Mutations in a minibinder against a BD-FAE-like protein

The target is a BD-FAE-like domain-containing protein from unclassified Candidatus Epulonipiscium.

Target sequence: MKGLLNLSEIYPSLAVTGANSMVEVYNQYKSKAYDTHNMRPCIIICPGGAYQYTSDREAEPIALKFLSEGYNVFVLRYSVLPTQYPQQVLELAATVAYVRKNAQKYYIDPNNITICGFSAGGHLCASLGTLWNSKFIEKELNIKSQDCYPNKMILGYSLIDMKPHMPPNFVVEDIDIEPSRTEYYNTSLDKYVTKNTPPTFLWHTLDDTIVPVNDTFMFAQALKDKKIPFELHIYPYGDHGLSLANHQSATHKKQLNAHVASWINLALEWLQISYN

Starting binder: MLKEVYIYRPKKKKLKKYTYDAELSKENGIYKRTVILYTKKEGSDKLKKIASFPNESDNLEKLDFMMMALGFAL

Backbone model:
Amino acid sequence: MKGLLNLSEIYPSLAVTGANSMVEVYNQYKSKAYDTHNMRPCIIICPGGAYQYTSDREAEPIALKFLSEGYNVFVLRYSVLPTQYPQQVLELAATVAYVRKNAQKYYIDPNNITICGFSAGGHLCASLGTLWNSKFIEKELNIKSQDCYPNKMILGYSLIDMKPHMPPNFVVEDIDIEPSRTEYYNTSLDKYVTKNTPPTFLWHTLDDTIVPVNDTFMFAQALKDKKIPFELHIYPYGDHGLSLANHQSATHKKQLNAHVASWINLALEWLQISYN
Amino acid sequence: MLKEVYIYRPKKKKLKKYTYDAELSKENGIYKRTVILYTKKEGSDKLKKIASFPNESDNLEKLDFMMMALGFAL
């Protein structure tokens, strides 16, 4: 059953002009017959959409697959442009913190919260995964860093470096651009990987012409250099935005790819690995 | 078609509204989108052009990612 949650009603600092901050909730029914003592793992999904929308194709189809596998699932409908950084990172941090704080209410294991992002939603997940212990997050949300720590991270065809997408001949005059936002835009997220970055599962297609596979390679290299456990799957063919790569998320035949569709079963197996 | 964008002003710690125009066209298999940013002087109906970003690609989704990068840079 899908519920709705308005993060700005819980975290007042999120109530900025133009923000959306909505979460769709996909919870398992708690049955006294078979589920009386189980705390379920949690997935928080960040859909793609170039930070201009949150794609339905990377929302409910993904959520229902994880729900069927015994996960409690949240889909973050994060604020999109023109709402600026850091709003989206704060919304994801708030979602993780809310789930952890309310884990007993939702029958969730508070030590088993995974963020899962696709394309631009992957950029958002990687932002929190690398920046979760930043002081600005604690200040803005009035939380402790540990409250918003994602235990694991799944990145599908994720944007890591925004700079190559900048329009040619970019000239900005008479605009007072905020320096920390300029730094965020100019910094590929692999540069933010630390020893505190969570274990990560990454997948991408080699021939993605929208987000180059090199984005995933750069992030994976940084994970290796910081000795972060990770698993990486590179498929030889497939358009950007395949999602499940099957009939549940496809709107065109080019979005059907039986080989790529294996990624979610591999991710489900990977999620069982303990790094205690 | 004129649209609005909010650009953060760090000295004022708030978002400031700007106006932009971005028309999509297609010619000979190439998509074109020029983003023009304007500000409006107080007490005037006239828009002041402050930036222009001509963009083209044979792939519409690439233009969407260009718009994303511009939106974060502004």

All structures and binding outcomes here are computer predictions rather than measurements.

Trial 1. The starting binder is the first template, the design to beat. It receives glutamate in place of Lys3, leucine for Asn55, phenylalanine for Met66 and proline for Gly71. Asn55 and Met66 touch target Pro167, Gly71's backbone hydrogen-bonds to target Gln84, and Lys3 has no steady partner. The calculation disfavors the variant and cannot place it reliably. Proline may restrict the loop at 71.

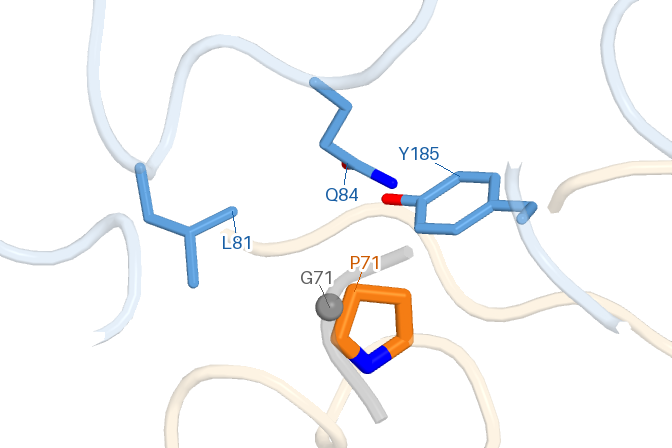
Proline for Gly71 near target Leu81, Gln84 and Tyr185, with old side chains gray, new ones orange and target residues blue. In every panel, a dashed line is a polar contact in that particular model; a bond that most other predictions lack is treated as absent in the text.

Trial 2. Histidine replaces Tyr8, which grazes target Asp176. In the helix, methionine replaces Phe65, isoleucine Met68 and histidine Leu70. Phe65 and Met68 share target Ala50 and Leu159, while Leu70 meets target Pro167 and Phe170. The set is strongly disfavored, its pose uncertain. Reshaping the helix's nonpolar face probably spoils its fit.

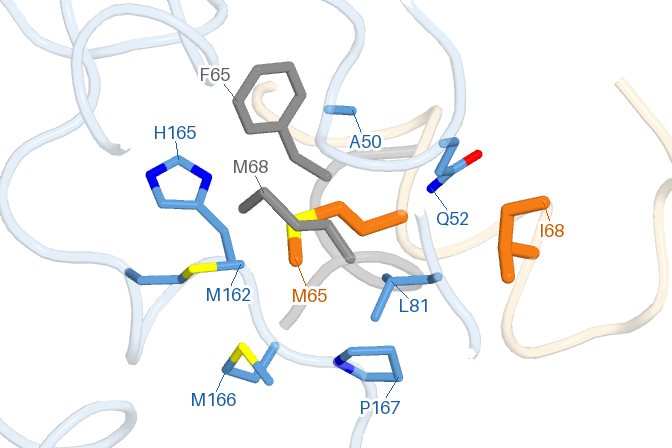
Methionine for Phe65 and isoleucine for Met68 near target Ala50, Met162 and His165.

Trial 3. Tyrosine goes in place of both Phe53 and Gly71, isoleucine replaces Met66, and leucine replaces Phe72. Phe53 touches target Phe170 and Val172, Gly71 bonds to target Gln84, Met66 meets target Pro167, and Phe72 lies among target Tyr51, Tyr85 and Tyr184. This is disfavored. Tyr71 reaches target Pro82 and binder Tyr53 meets target Pro167, but Ile66 only brushes the surface and Leu72 misses those three tyrosines. The lost packing may outweigh the gains.

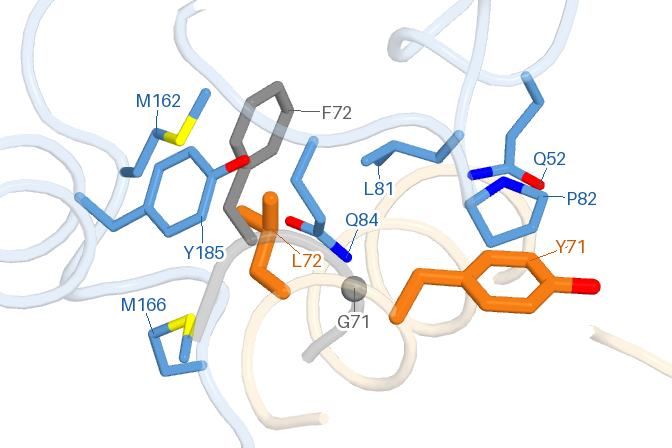
Leucine for Phe72 and tyrosine for Gly71 near target Leu81, Pro82 and Met162.

Trial 4. Aspartate replaces Pro54, methionine Glu61, phenylalanine Met66 and proline Ala73. The old residues respectively graze target Pro168, touch Ile210, touch Pro167, and meet Phe170 and Tyr185. The calculation strongly disfavors them together and gives no dependable pose. Proline may strain the terminal loop.

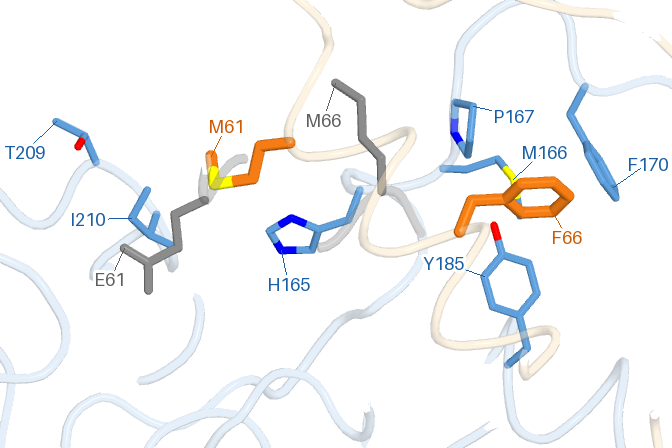
Methionine for Glu61 and phenylalanine for Met66, overlaid on the template's pose near target Ile210 and Pro167.

Trial 5. The first strand takes isoleucine in place of Val5, which touches target Pro82, and histidine for Tyr6, which brushes it. The calculation is essentially indifferent, so the template stays. Both new residues meet Pro82, perhaps offsetting the contacts that binder Asn55 and Met67 lose.

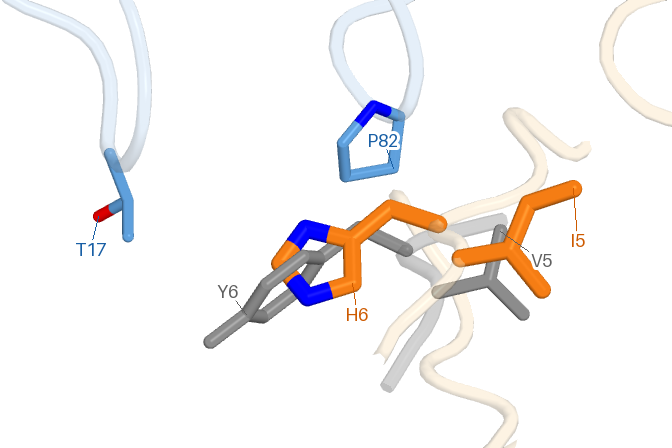
Isoleucine for Val5 and histidine for Tyr6, with target Thr17 and Pro82.

Trial 6. Tyrosine replaces Asn55, beside target Pro167, and proline replaces Ala73, against target Phe170 and Tyr185. The pair is heavily disfavored, with no trustworthy placement. Proline at 73 recurs from trial 4, again suggesting loop strain, though it is never tried alone.

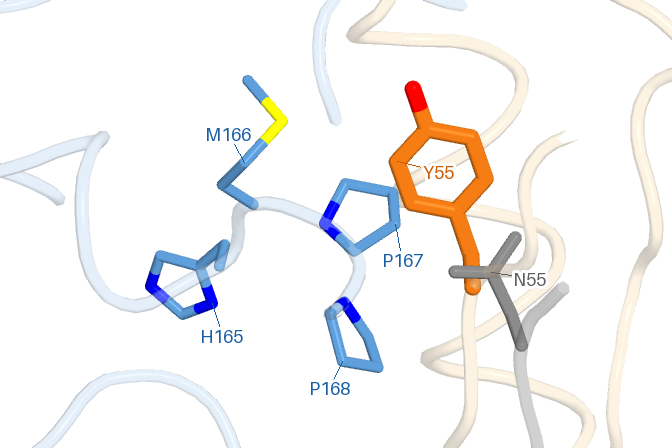
Tyrosine for Asn55, overlaid on the template's pose near target Pro167 and Pro168.

Trial 7. Phenylalanine goes in place of Tyr18, a second-strand residue without steady target contact, and glutamate replaces Met66, on target Pro167. The calculation strongly favors the pair, which becomes the template. The binder shifts: Phe18 meets target Ile177, Glu66 still touches Pro167, and Phe72's backbone bonds to target Gln52, although Val5 leaves target Pro82. Losing a hydroxyl may suit nonpolar Ile177, while glutamate could pack its stem on Pro167 and leave its charge in water. Neither mutation can be credited separately.

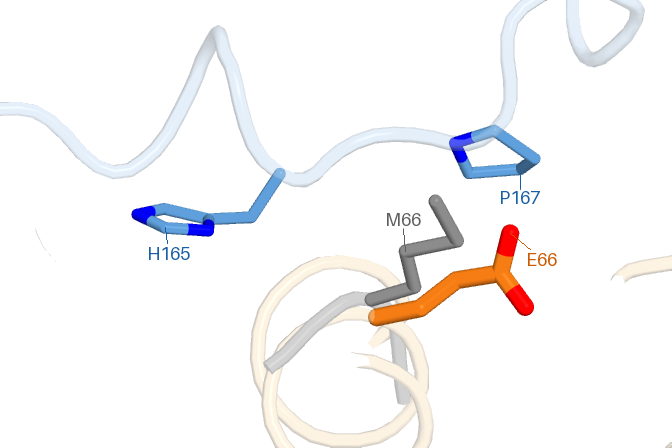
Glutamate for Met66 beside target His165 and Pro167.

Trial 8. Two loops change, with arginine in place of Lys11, which touches target Asp176, and methionine for Asn59, which touches target Ile210. The result is sharply disfavored and its pose unresolved. Both substitutions look chemically compatible with their partners, so the contacts offer no explanation.

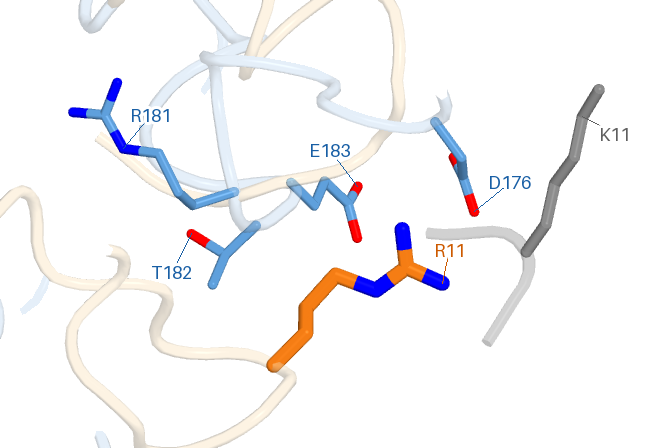
Arginine for Lys11, overlaid on the template's pose near target Asp176 and Arg181.

Trial 9. Isoleucine replaces Arg9, phenylalanine Met68, leucine Ala73 and aspartate Leu74. Arg9 bonds to target Asp176's backbone, Met68 nestles against target Tyr51 and Met162, Ala73 touches target Leu81 and Pro82, and Leu74 meets target Gln52. The calculation strongly disfavors this set and finds no reliable arrangement. Isoleucine cannot make arginine's side-chain hydrogen bond, and position 68 may need methionine's flexibility.

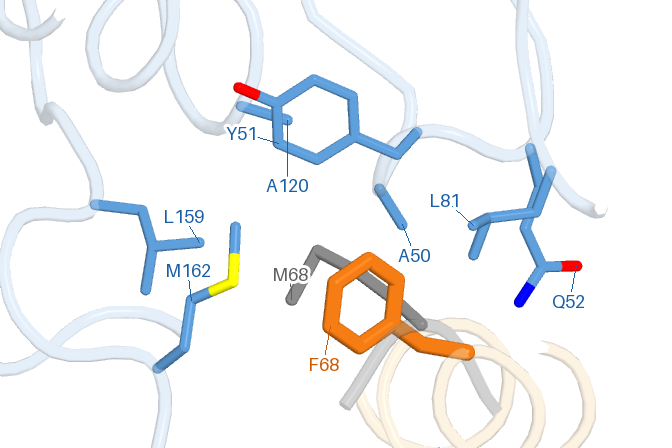
Phenylalanine for Met68 near target Ala50, Tyr51, Leu159 and Met162.

Trial 10. Valine replaces Lys11, beside target Asp176, and methionine replaces Ala73, on target Leu81 and Pro82. Leucine replaces Ala69 and isoleucine Leu70, both of which touch target Met166 and bond through their backbones to target Arg181. The variant is heavily disfavored, and its placement is doubtful. Enlarging both alanines may crowd the interface.

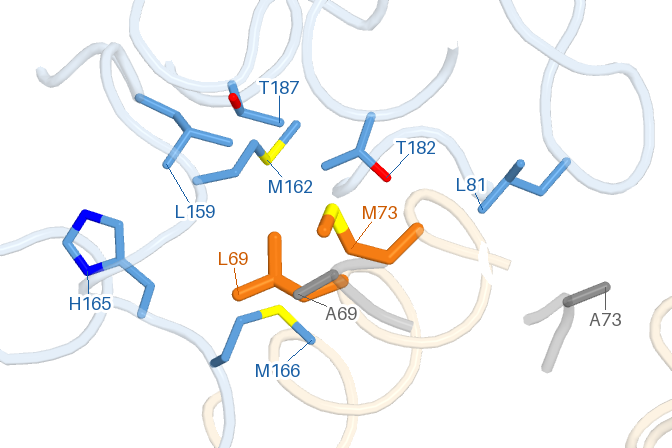
Leucine for Ala69 and methionine for Ala73 near target Leu81, His165 and Met166.

Trial 11. Proline goes in place of Lys12, which skims target Asp176. Asparagine replaces Phe65, tyrosine Ala69 and phenylalanine Leu70, helix residues that together cover target Leu159, His165, Met166 and Phe170. The calculation strongly disfavors the combination, leaving its pose unsettled. Asparagine probably underfills the pocket at 65, while the added rings may be too bulky.

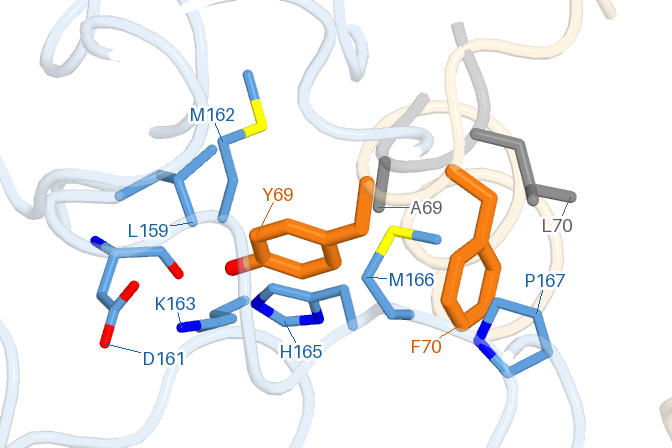
Tyrosine for Ala69 and phenylalanine for Leu70, overlaid on the template's pose near target His165, Met166 and Pro167.

Trial 12. Lysine replaces Phe65, which sits among target Ala50, Leu159, His165, Ile210 and Val211. Isoleucine replaces Phe72, whose backbone bonds to target Gln52. This is greatly disfavored, with no credible pose. Burying a charge is costly, and all three replacements tried at 65 lack the ring that likely fills this pocket.

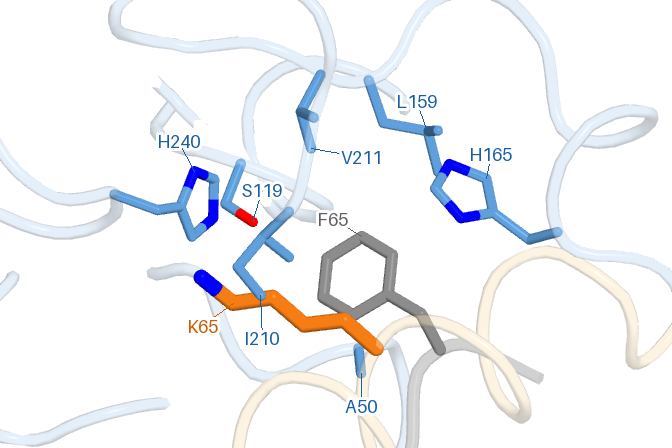
Lysine for Phe65, overlaid on the template's pose near target Leu159, Ile210 and Val211.

Trial 13. Leucine replaces Arg33, which has no steady target partner, glycine replaces Ala69, and phenylalanine replaces both Glu66 and Ala73. Glu66 touches target Pro167, Ala69 target His165 and Met166, and Ala73 target Leu81 and Pro82. The calculation strongly disfavors the set. The binder moves, with Phe73 finding target Ile177 and Pro179, but Phe66 makes no steady contact and Gly69 only grazes the target. Both backbone bonds to target Gln52 disappear, which may contribute.

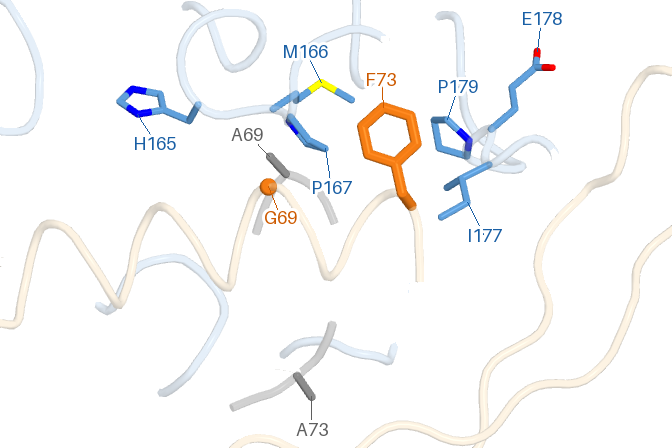
Phenylalanine for Ala73 and glycine for Ala69 near target Met166, Pro167 and Pro179, with the template overlaid on the new pose.

Trial 14. Histidine replaces Phe53, arginine Lys62, alanine Glu66 and phenylalanine Leu74. Phe53 and Glu66 share target Pro167, Lys62 touches target Ile210, and Leu74 meets target Gln52. The variant is heavily disfavored and cannot be placed with certainty. A more polar ring at 53 and a shorter side chain at 66 may cover Pro167 poorly.

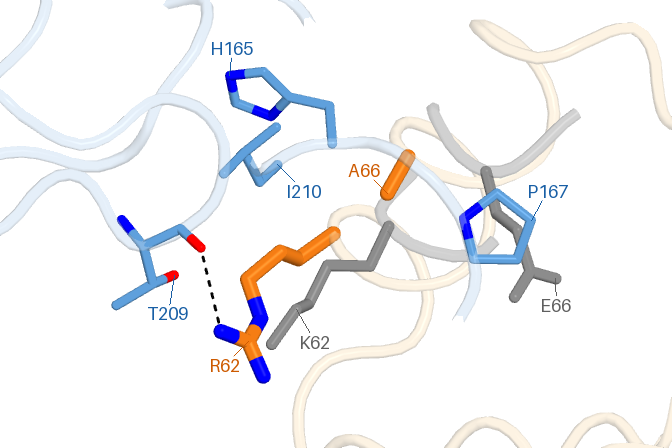
Arginine for Lys62 and alanine for Glu66 near target Ile210 and Pro167.

Trial 15. Asparagine goes in place of Glu61, on target Ile210, and histidine in place of Ala73, on target Leu81 and Pro82. The calculation sharply disfavors the pair, and the pose is unclear. Every replacement for Ala73 is larger and belongs to a disfavored variant, suggesting limited room.

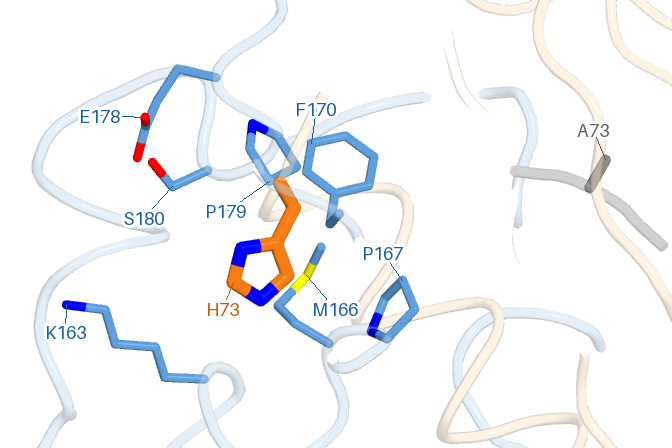
Histidine for Ala73, overlaid on the template's pose near target Met166, Phe170 and Pro179.

Trial 16. Tyrosine replaces Asn59, glutamine replaces both Glu61 and Glu66, and isoleucine replaces Leu74. Asn59 and Glu61 touch target Ile210, Glu66 target Pro167, and Leu74 target Gln52. The set is strongly disfavored, without a dependable pose. Losing two negative charges might matter, but the contacts do not show why.

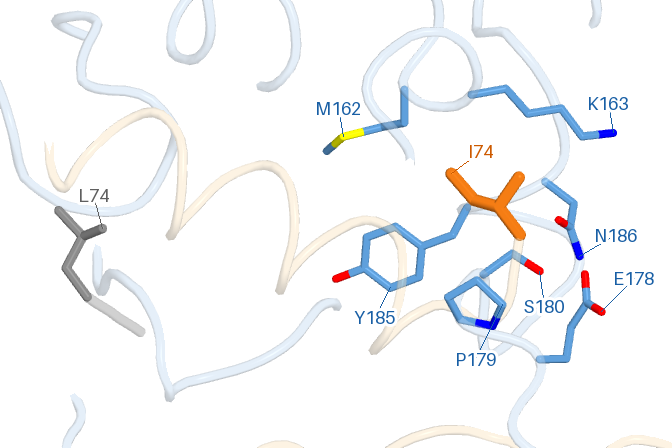
Isoleucine for Leu74, overlaid on the template's pose near target Pro179, Ser180 and Tyr185.

Trial 17. Serine replaces Lys11, tryptophan Leu15, threonine Pro54 and arginine Leu74. Lys11 touches target Asp176 and Leu74 target Gln52, while Leu15 and Pro54 have no steady partners. The calculation favors this variant, and all four mutations are kept. Ser11 hydrogen-bonds to Asp176 through both side chain and backbone, Thr54's backbone bonds to target Asn169, and Arg74 retains Gln52 while reaching target Tyr53. Trp15 makes no steady contact. Binder Ile50 also gains a backbone bond with target Glu173. The added hydrogen bonds plausibly help, though no mutation is isolated.

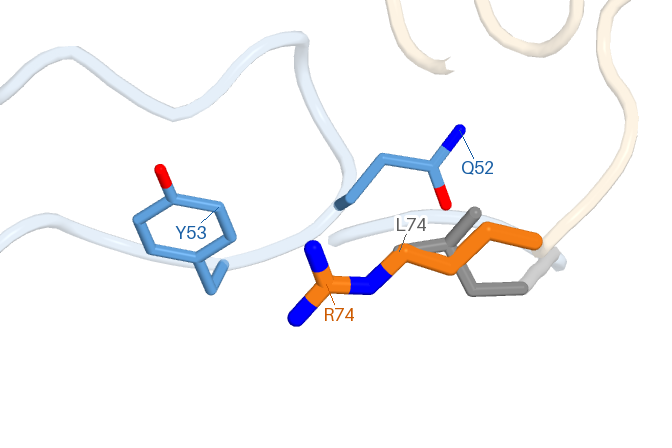
Arginine for Leu74 beside target Gln52 and Tyr53.

The best design overall combines the mutations of trials 7 and 17. The calculation strongly favors it over the start and models its interface with confidence.

Final binder: MLKEVYIYRPSKKKWKKFTYDAELSKENGIYKRTVILYTKKEGSDKLKKIASFTNESDNLEKLDFEMMALGFAR

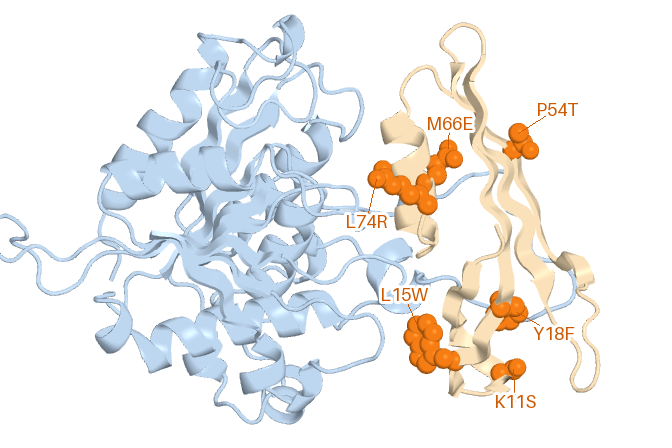
The final complex, target pale blue and binder pale orange, with side chains that differ from the start as orange spheres.

The predictions favor a nonpolar helix face: Phe65 in the pocket of target Leu159, Ile210 and Val211, flexible Met68 against target Tyr51 and Met162, small Ala69 beside target His165, and Leu70 on target Met166 and Phe170. Nearby, they favor glutamate at 66 by target Pro167 and a small residue at 73.

Along the target loop from Pro167 to Pro179, they favor nonpolar packing, with Phe18 on target Ile177 and Phe53 on target Phe170, together with hydrogen bonds. Arg9 forms a salt bridge with target Asp176, Ser11 offers it a hydroxyl, and the backbones of Tyr8, Ile50 and Thr54 bond to the same loop. At the binder's tail, Arg74 meets target Gln52 and Tyr53.

The predictions argue against losing the ring at 65, enlarging Ala69 or Ala73, and putting phenylalanine at 66 or proline in the terminal loop. Since every trial combines mutations, each single-position preference remains an inference.